The binder, an antibody Fv, covered a mostly helical surface on a MerR family DNA-binding transcriptional regulator from Actinomycetes. Along one helix, charged side chains were interspersed with leucines and alanines, and beside them lay a hydrophobic patch and a loop bearing an aspartate. The structures and binding effects described here came from prediction, and none was measured.

Target sequence: MRIGEFAVRAGVSPRALRYYEQQGLLAARREANGYRAYEESDLRLVAEIRDLLAAGFTLEDTRPFVACLRAGHDSGAVCPDSVTVARRRLAEIDGEIRTLLTRRAEISAQLARACGGCAPGPAGRRPFDEGITR

Starting design: VH: EVKLQQSGAELARPGTSVKLSCKASGYTFPFYEMQWIKQRPGQGLEWIGAVDMGYGSTRFSQKFKGKATLTADKSSSTAYMQLSSLSSEDSAVYFCARTRSGFFPSLRLKENYWGQGTSVTVSA VL: DIVMTQSQKFMSTSIGDRVSITCKASQNIELLLAWYQQKPGQSPKLLIYSASNRATGVPDRFIGSESGTDFTLTISNMQSEDLADYFCQQGYSDTLAFGAGTKLELK

Structure prediction before any mutation:
Amino acid sequence: MRIGEFAVRAGVSPRALRYYEQQGLLAARREANGYRAYEESDLRLVAEIRDLLAAGFTLEDTRPFVACLRAGHDSGAVCPDSVTVARRRLAEIDGEIRTLLTRRAEISAQLARACGGCAPGPAGRRPFDEGITR
Amino acid sequence: EVKLQQSGAELARPGTSVKLSCKASGYTFPFYEMQWIKQRPGQGLEWIGAVDMGYGSTRFSQKFKGKATLTADKSSSTAYMQLSSLSSEDSAVYFCARTRSGFFPSLRLKENYWGQGTSVTVSA
Amino acid sequence: DIVMTQSQKFMSTSIGDRVSITCKASQNIELLLAWYQQKPGQSPKLLIYSASNRATGVPDRFIGSESGTDFTLTISNMQSEDLADYFCQQGYSDTLAFGAGTKLELK
């Protein structure tokens, strides 16, 4: 497939495909006339990259998943290097969740102090047990 | 526009086999799984297994290992399920359902399209 | 295999009521649960994915929620077209088990 048809089927721009190639994630063959050619199996690689980027992985993080698929596995997640990257990303997400929960609690406490008897958030009871009621 | 068309009703005798088909149309991405689900009259849904349409790899619930065989014809976008050694307990409606292949389990359930179901009746 | 338990096989309700259907997973499945509606003679229809996200075209009255391994589908203003069977399905493991279903009936 040429880059135009491939981009439509993969659901990405030709610019994104060139960038993935520049980064060594895709290996387009050159035809005798100089045009890029992609295989149908490359559609799966691009889909994996898209899914991982949407989940907050970096483009560099996608390499072990792409390599896993190129090795003939039907999932990019089954290879050891992919598992390592996925565990690290999960730990990062867990940290972000803890940070957001802390921010939520701080705002909830401030609201309770400023507005005694306001409805508390989902964590909520009256803030009296936290020392101040408004 | 995504459509799953299943084969017609089957009437079979005990001890024989039947082969059901599910043809997908209306999408351009060839990497998805086809699931198969059993529903006996008045009963709930039982997940049988899945075939990856691109790679042909299969997964089964433990109950259906040895009962069902799943195959895929990527060129025709058609999945097949063969049920062997039929008994009256195999009389049911069988659905196919499509989910996108990929990293995310949530995409497996989000893009879940169903066929119309195929009735299989096993009678002496 | 992960077992999904819908403890109530039948629920009686009235038009306009708030009704809640429950599903319990035998282990932690994170948020990877779907709810389906099935009417007689029809294929199941996806209502909720990832525990709380409504599928395209599903009315706002269908609300999915979770606490640990307990999942709830709530219909906040029951309509006559909501009389159906409801199934949960887990998406966490490679074997995508369903609950046994809950039939919603008029009183």
């Amino acid at each position: 497939m040429r880059i135009g048809e491939f981009a439509v089927r993969a659901g990405v721009s030709p610019r994104a495909l060139r960038y993935y190639e520049q980064q060594g994630l895709l290996a387009a063959r050159r035809e005798a006339n100089g045009y890029r050619a992609y295989e149908e199996s490359d559609l799966r690689l691009v889909a994996e990259i898209r899914d991982l980027l949407a989940a907050g992985f970096t483009l560099e993080d996608t390499r072990p998943f792409v390599a896993c698929l190129r090795a003939g596995h039907d999932s990019g997640a089954v290879c050891p290097d992919s598992v390592t990257v996925a565990r690290r990303r999960l730990a990062e997400i867990d940290g972000e969740i803890r940070t957001l929960l802390t921010r939520r609690a701080e705002i909830s406490a401030q609201l309770a102090r400023a507005c005694g008897g306001c409805a508390p958030g989902p964590a909520g009871r009256r803030p009296f047990d936290e020392g101040i009621t408004r | 526009e995504v459509k799953l068309q299943q084969s017609g009703a089957e009437l079979a005798r005990p001890g024989t086999s039947v082969k059901l088909s599910c043809k997908a149309s209306g999408y351009t991405f060839p990497f998805y799984e086809m699931q198969w689900i059993k529903q006996r009259p008045g009963q709930g849904l039982e997940w049988i297994g899945a075939v990856d349409m691109g790679y042909g790899s299969t997964r089964f619930s433990q109950k259906f290992k040895g009962k069902a065989t799943l195959t895929a014809d990527k060129s025709s976008s058609t999945a097949y399920m063969q049920l062997s050694s039929l008994s009256s307990e195999d009389s049911a409606v069988y659905f196919c359902a499509r989910t996108r292949s990929g990293f995310f389990p949530s995409l497996r359930l989000k893009e879940n399209y169903w066929g119309q179901g195929t009735s299989v009746t096993v009678s002496a | 295999d992960i077992v999904m338990t819908q403890s109530q096989k039948f629920m009686s309700t009235s038009i306009g009521d708030r009704v809640s259907i429950t599903c319990k997973a035998s282990q932690n499945i994170e948020l990877l649960l779907a709810w389906y509606q099935q009417k007689p003679g029809q294929s199941p229809k996806l209502l909720i994915y990832s525990a709380s996200n409504r599928a395209t075209g599903v009315p706002d009255r269908f609300i999915g929620s979770e606490s640990g391994t307990d999942f709830t589908l709530t219909i906040s203003n029951m309509q006559s077209e909501d009389l159906a069977d409801y199934f949960c399905q887990q998406g966490y493991s490679d074997t995508l088990a369903f609950g046994a279903g809950t039939k919603l009936e008029l009183k």

Residues are numbered sequentially along each chain, not by an antibody scheme. Binder residues are marked heavy or light, and all others belong to the target.

At the start, heavy Phe29, Pro30 and Phe31 in CDR-H1 gathered around target Leu43. In CDR-H2, heavy Tyr55 and Ser57 reached target Asp74. CDR-H3 paired heavy Arg100 with target Asp51 and set heavy Phe103 and Phe104 against the hydrophobic patch. Each variant was made from and compared with the parent, meaning the best design up to that point.

Heavy S57W, in CDR-H2, was predicted to diminish binding sharply. The serine had made a hydrogen bond to target Asp74, and with tryptophan the Fv could not be placed reliably. A rigid, bulky ring probably fitted poorly where a small hydroxyl had met the carboxylate.

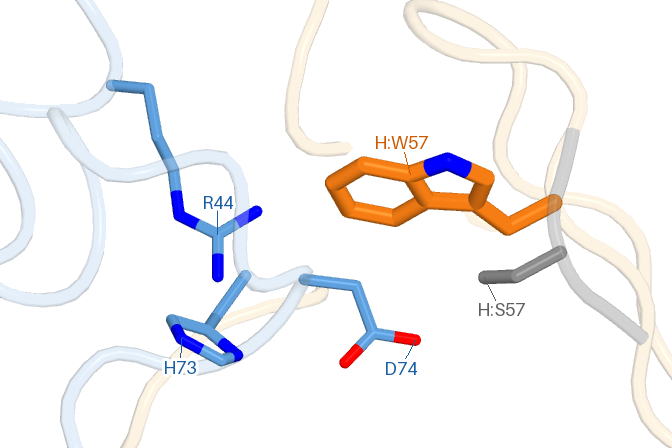
Heavy S57W, with the old side chain in gray, the new one in orange, and target Arg44, His73 and Asp74 in blue. In every panel, a dashed line is a polar contact in that particular model; the text goes by what most predictions agree on, which may be fewer bonds.

The CDR-H3 swap heavy F104N was strongly disfavored by the calculation. The phenylalanine had rested on target Asp51 and Ala55, and no dependable binding mode emerged without it. A short polar amide was presumably unable to cover that face of the helix as the ring had.

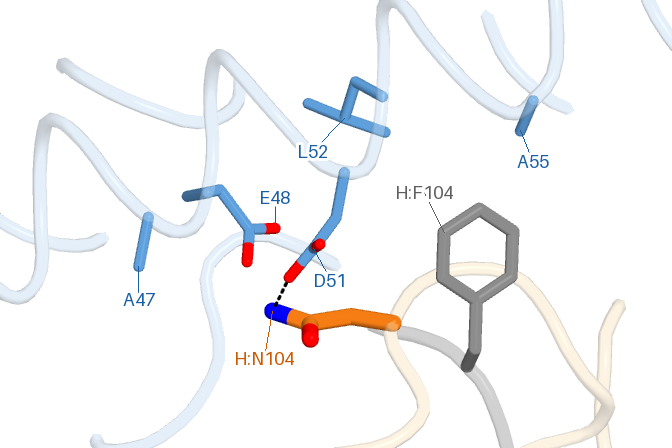
Heavy F104N beside target Asp51, Leu52 and Ala55.

With heavy S57Y + F104W, predicted binding was greatly reduced. These swaps replaced the hydrogen-bond partner of target Asp74 and enlarged the ring over Asp51 and Ala55, and the modelled complex became uncertain. Either aromatic may have crowded its site, but their effects could not be separated.

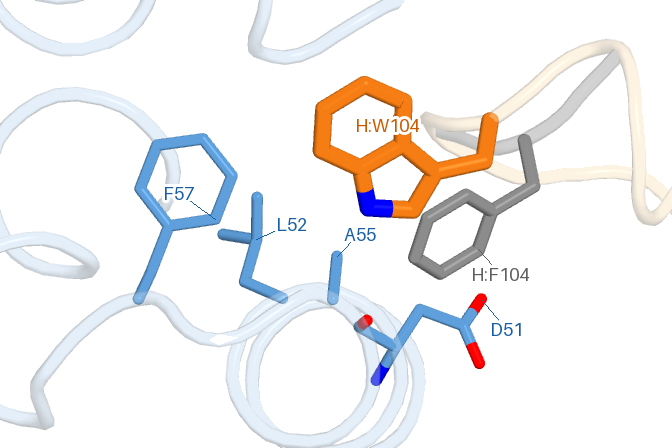
Heavy F104W with target Asp51, Leu52, Ala55 and Phe57.

Heavy R100H, in CDR-H3, reduced predicted binding by a wide margin. The arginine had formed a salt bridge with target Asp51, whereas the variant had no trustworthy placement. Histidine is shorter and mostly uncharged at neutral pH, so it likely lacked both the reach and the charge for that pairing.

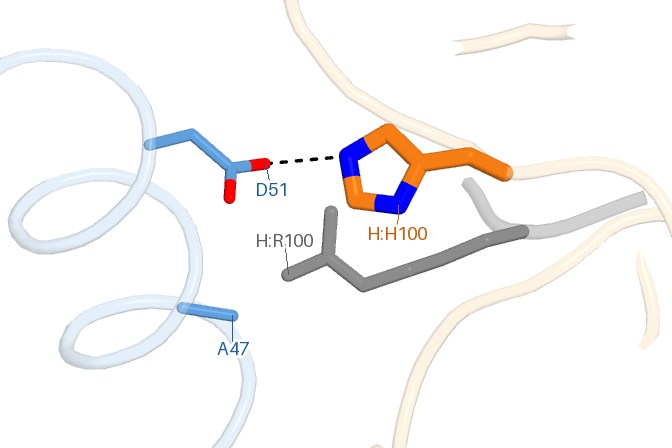
Heavy R100H near target Ala47 and Asp51.

The calculation strongly disfavored heavy R100G + F103A. Glycine removed the side chain paired with target Asp51, while alanine removed a ring that had nestled among Leu52, Phe57, Phe65 and Ala77. No convincing complex resulted. Losing charge and losing hydrophobic burial could both have mattered, in unknown proportions.

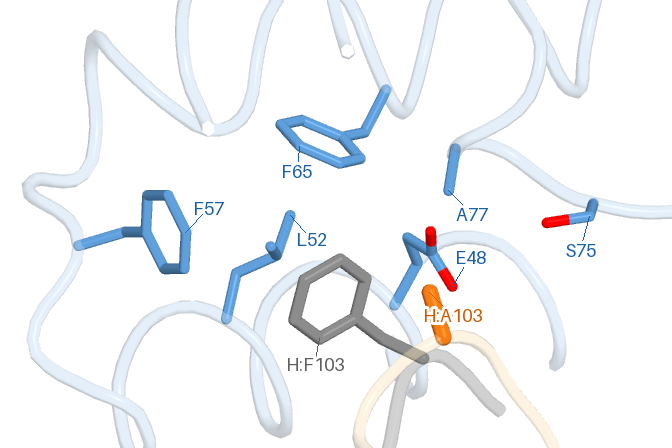
Heavy F103A among target Leu52, Phe57, Phe65 and Ala77.

Heavy P30D + G102Y was predicted to diminish binding severely. The proline had leaned on target Leu43, and the glycine had only grazed Arg44, Glu48 and Asp51. The new side chains could not be located with confidence. A carboxylate may have been unwelcome beside leucine, or tyrosine may have lacked room so close to the helix.

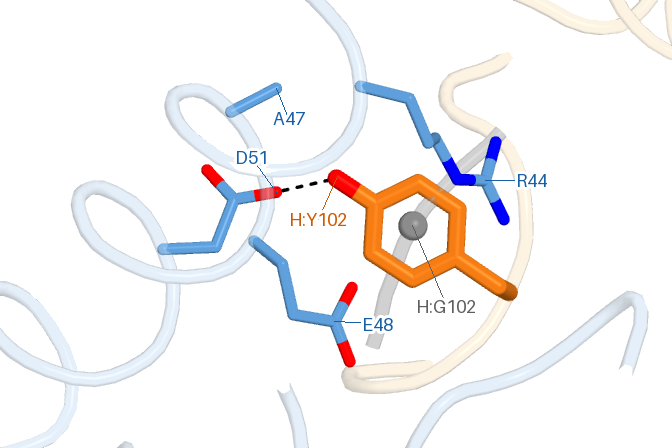
Heavy G102Y facing target Arg44, Ala47, Glu48 and Asp51.

Heavy F31Y, in CDR-H1, left predicted binding essentially unchanged, and the starting design remained the parent. Phenylalanine had touched target Ser41, Leu43 and Arg44, while tyrosine kept only Arg44. That the other contacts could go at little cost suggested that the ring's exact fit was not critical here.

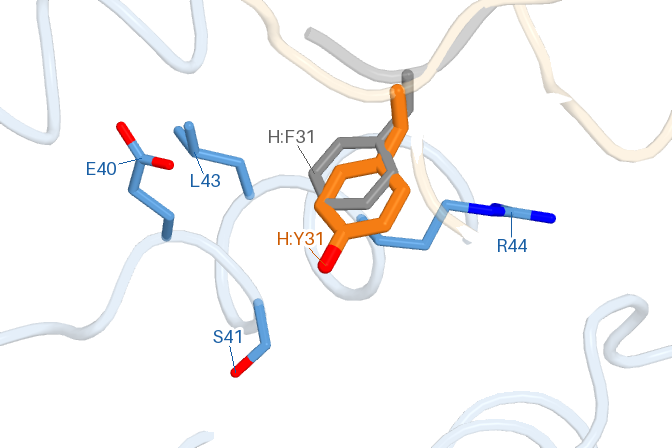
Heavy F31Y next to target Ser41, Leu43 and Arg44.

Predicted binding was improved by heavy P30I + F31V, which became the parent. Isoleucine kept the proline's contact with target Leu43 and added Glu40. Valine lay against Leu43, Arg44 and Ala47, giving up Ser41. The Fv also shifted: heavy Asp52 gained a salt bridge with target Arg44, and heavy Tyr55 met Gly72 and hydrogen-bonded to the Leu69 backbone, while heavy Phe29 left Leu43 and Ala47. The branched aliphatic pair may have let CDR-H2 settle more closely, although neither swap was tested alone.

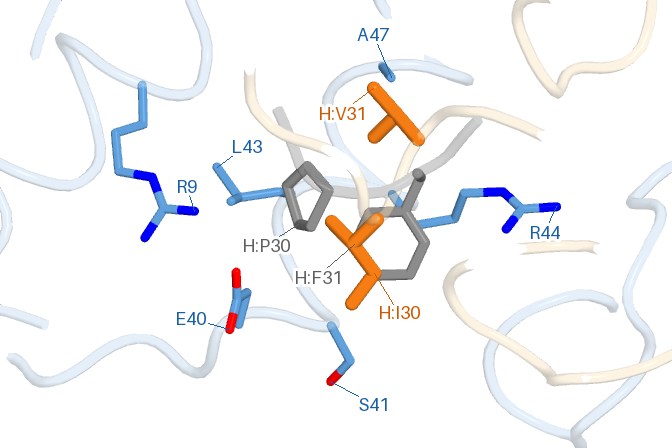
Heavy P30I + F31V with target Glu40, Leu43, Arg44 and Ala47.

Light L96W, in CDR-L3, was predicted to boost binding and was carried forward. Neither leucine nor tryptophan made lasting contact with the target, and a hydrogen bond from the backbone of heavy Phe103 to target Glu48 disappeared, so the contacts did not explain the gain. This position commonly lies between the two variable domains, where a larger ring might support the heavy-chain loops.

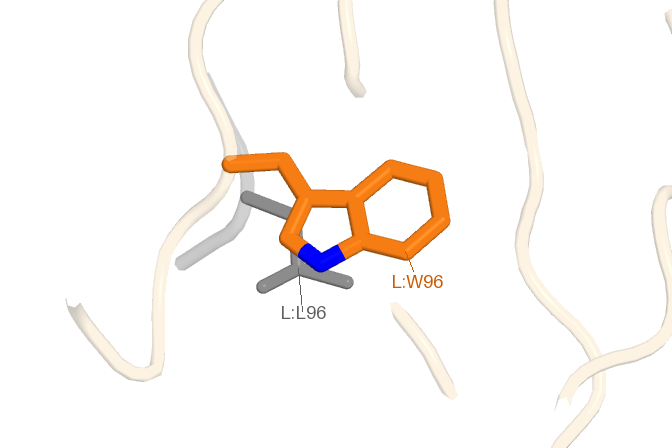
Light L96W, with no target residue near enough to be drawn.

Heavy R100H + L107D greatly reduced predicted binding. In the parent, the arginine had paired with target Asp51 and the leucine had brushed it, while the variant found no reliable position. Removing a positive charge and adding a negative one near that aspartate was plausibly repulsive, though R100H alone had already been very costly in the starting design.

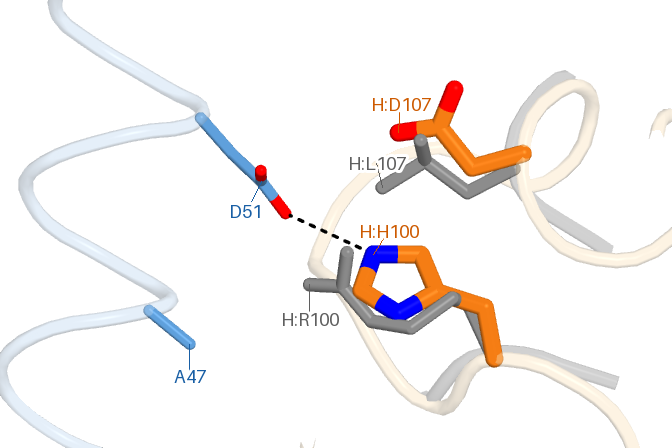
Heavy R100H + L107D near target Ala47 and Asp51.

The swap heavy S101I, in CDR-H3, was heavily disfavored by the calculation. Serine had made glancing contact with target Arg44 and Asp51, and isoleucine only skimmed Arg44. Farther off, heavy Tyr55 lost its contact with Gly72 and its hydrogen bonds to the backbones of Leu69 and His73. The added bulk seemed to disturb the neighboring loop without gaining useful packing of its own.

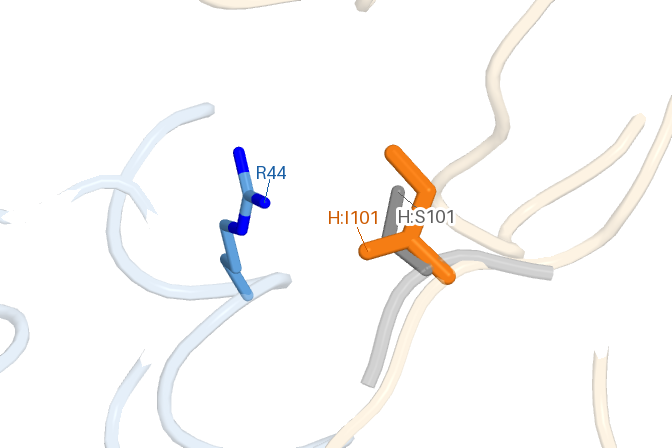
Heavy S101I beside target Arg44.

For heavy L109I + light N53T, predicted binding was reduced. These positions, in CDR-H3 and CDR-L2, had no persistent contact with the target before or after, so the interface offered no explanation. Both swaps introduced branching next to the backbone, which might have altered loop shape.

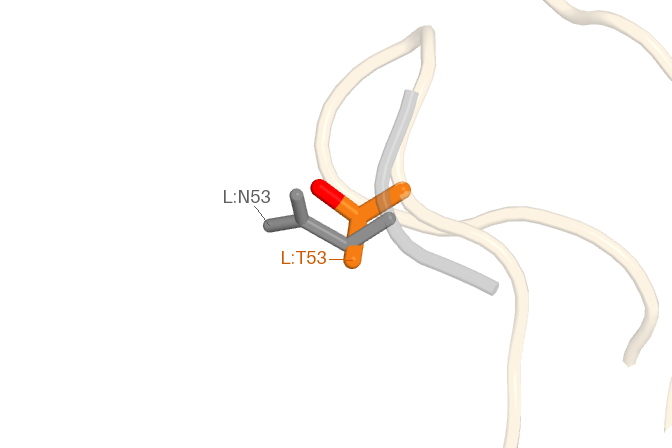
Light N53T, with no target residue within drawing distance.

Heavy G54Y + light S52E was predicted to diminish binding. Neither site, in CDR-H2 and CDR-L2 respectively, engaged the target steadily in either form. The adjacent heavy Tyr55, however, lost its hydrogen bond to the target Leu69 backbone and its contact with Gly72. Heavy Asp52 moved clear of the like-charged Asp74, evidently without making up the difference. Replacing the glycine may have reshaped CDR-H2, but the light-chain swap could also have contributed.

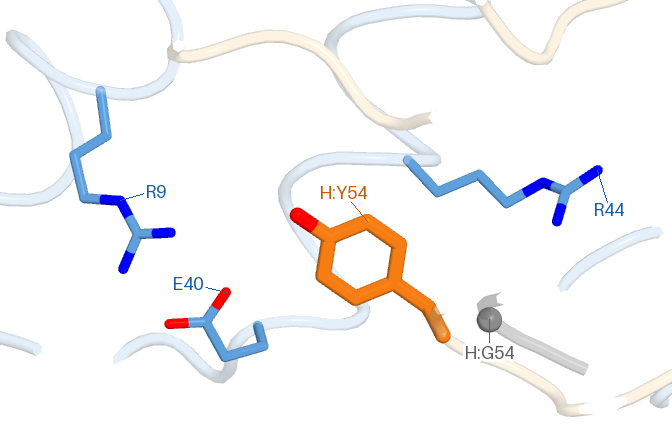
Heavy G54Y with target Arg9, Glu40 and Arg44.

The calculation favored heavy M34I + M53S, and this variant became the parent. Neither the old nor the new residues, in CDR-H1 and CDR-H2, held a contact with the target, but the Fv moved. Relative to the previous parent, heavy Val31 picked up target Ala47, heavy Phe103 traded Leu52 for Gly76, and heavy Tyr55 lost its hydrogen bond to the His73 backbone. The benefit was probably indirect, through the seating of the loops, and could not be assigned to either swap.

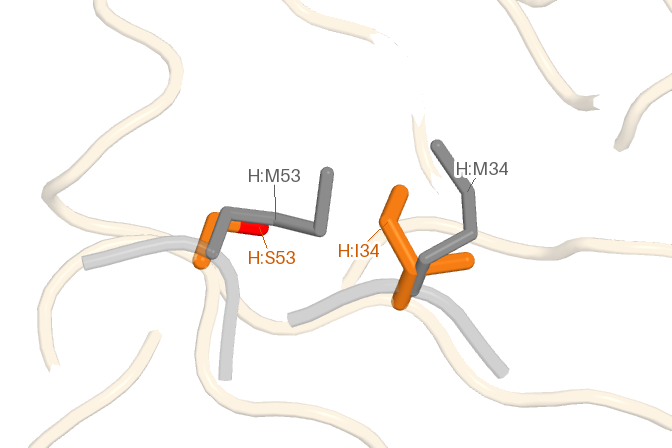
Heavy M34I + M53S, with no target residue close enough to appear.

With heavy I30L + Y55L, predicted binding was sharply reduced. Heavy Leu30 still touched target Glu40 but lacked the isoleucine's backbone hydrogen bond to Arg44. The tyrosine had spanned Arg44, Leu69, Gly72, His73 and Asp74, whereas heavy Leu55 reached only the first two and had no hydroxyl for the Leu69 backbone. Heavy Thr28 also came off Leu43, and heavy Val31 off Arg44. The loss of the broad phenolic ring was a plausible cause, though it was not isolated.

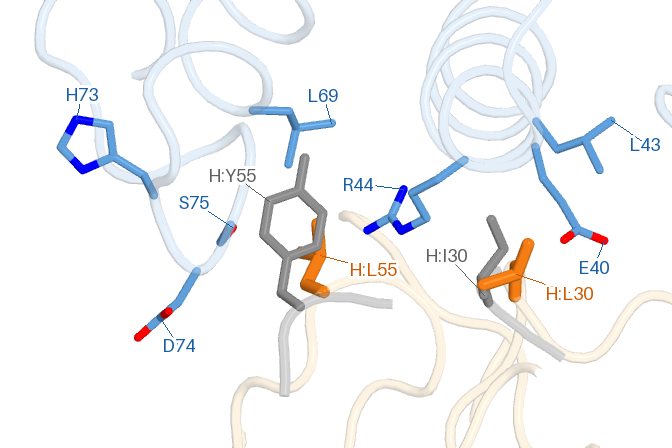
Heavy I30L + Y55L with target Glu40, Arg44, Leu69, His73 and Asp74.

Heavy D52F + light S93D was strongly disfavored by the calculation. The phenylalanine still lay against target Arg44 but could not form the aspartate's salt bridge. Heavy Tyr55 lost its packing against Leu69 and Gly72, and heavy Phe103 left Gly76. The CDR-L3 position made no stable contact in either form, although light Leu31 newly touched target Phe128. The salt bridge may have been worth more than relief from the repulsion between heavy Asp52 and target Asp74, but the second swap left that uncertain.

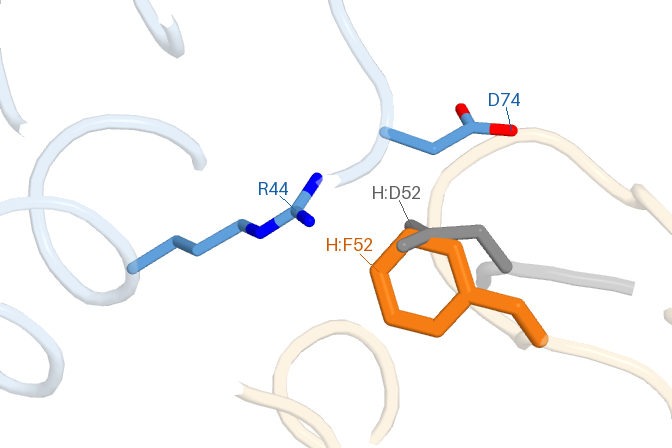
Heavy D52F near target Arg44 and Asp74.

Heavy S57R + F104I reduced predicted binding. Arginine replaced the serine's hydrogen bond to target Asp74 with packing and a salt bridge. Isoleucine kept Asp51 and Ala55 but fell short of Leu52 and Phe57, which the parent's phenylalanine had reached. The Fv shifted, and heavy Tyr55 lost Gly72 and its hydrogen bond to Leu69. Whatever the new salt bridge contributed, it apparently did not offset these losses.

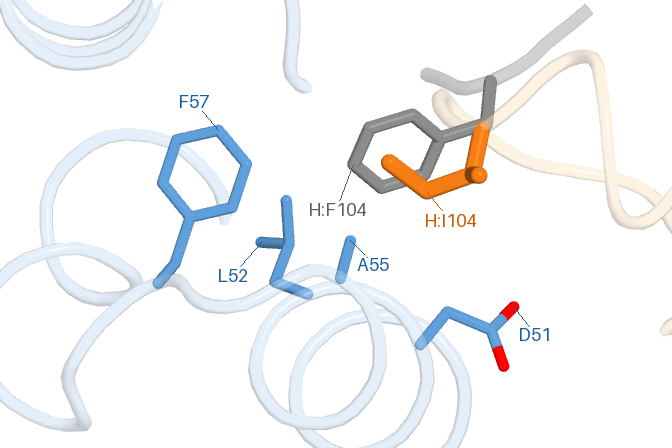
Heavy F104I with target Asp51, Leu52, Ala55 and Phe57.

The best design overall carried heavy P30I + F31V + M34I + M53S together with light L96W. Its predicted binding was greatly improved over the start, and its interface was modelled with confidence.

Final design: VH: EVKLQQSGAELARPGTSVKLSCKASGYTFIVYEIQWIKQRPGQGLEWIGAVDSGYGSTRFSQKFKGKATLTADKSSSTAYMQLSSLSSEDSAVYFCARTRSGFFPSLRLKENYWGQGTSVTVSA VL: DIVMTQSQKFMSTSIGDRVSITCKASQNIELLLAWYQQKPGQSPKLLIYSASNRATGVPDRFIGSESGTDFTLTISNMQSEDLADYFCQQGYSDTWAFGAGTKLELK

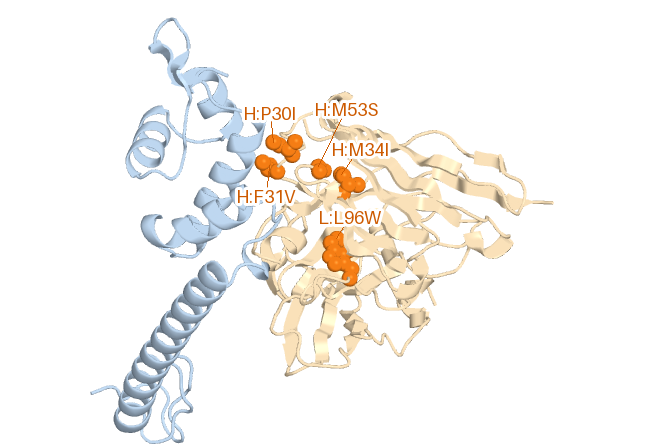
The whole final complex, with the target in pale blue, the binder in pale orange, and side chains that differ from the start as orange spheres.

Taken together, the predictions favored an interface carried by the three heavy-chain loops. In CDR-H3, they called for a long, positive side chain at heavy 100 opposite target Asp51, with heavy Leu107 alongside and a small residue at heavy 101. They also favored two phenylalanines on the hydrophobic patch: heavy Phe103 against target Phe65, Gly76, Ala77 and Ala86, and heavy Phe104 against Asp51, Leu52, Ala55 and Phe57.

In CDR-H2, the preferred arrangement had an acid at heavy 52 for target Arg44, a tyrosine at heavy 55 lying across the target loop and bonded to the Leu69 backbone, and a small hydrogen-bond donor at heavy 57 for Asp74. In CDR-H1, branched aliphatic residues at heavy 30 and 31 suited the helix from target Glu40 to Ala47. Of all these positions, heavy 30, 52, 55, 103 and 107 were changed only in pairs, so their individual needs were less certain.

The calculations argued against bulky aromatics at heavy 57, isoleucine at heavy 101, a small polar residue at heavy 104, and loss of the charge facing target Asp51. Every variant that lost the hydrogen bond from heavy Tyr55 to target Leu69 was also disfavored. Swaps without direct contacts moved predicted binding in both directions, with light Trp96 and the heavy Ile34 and Ser53 pair being the ones favored.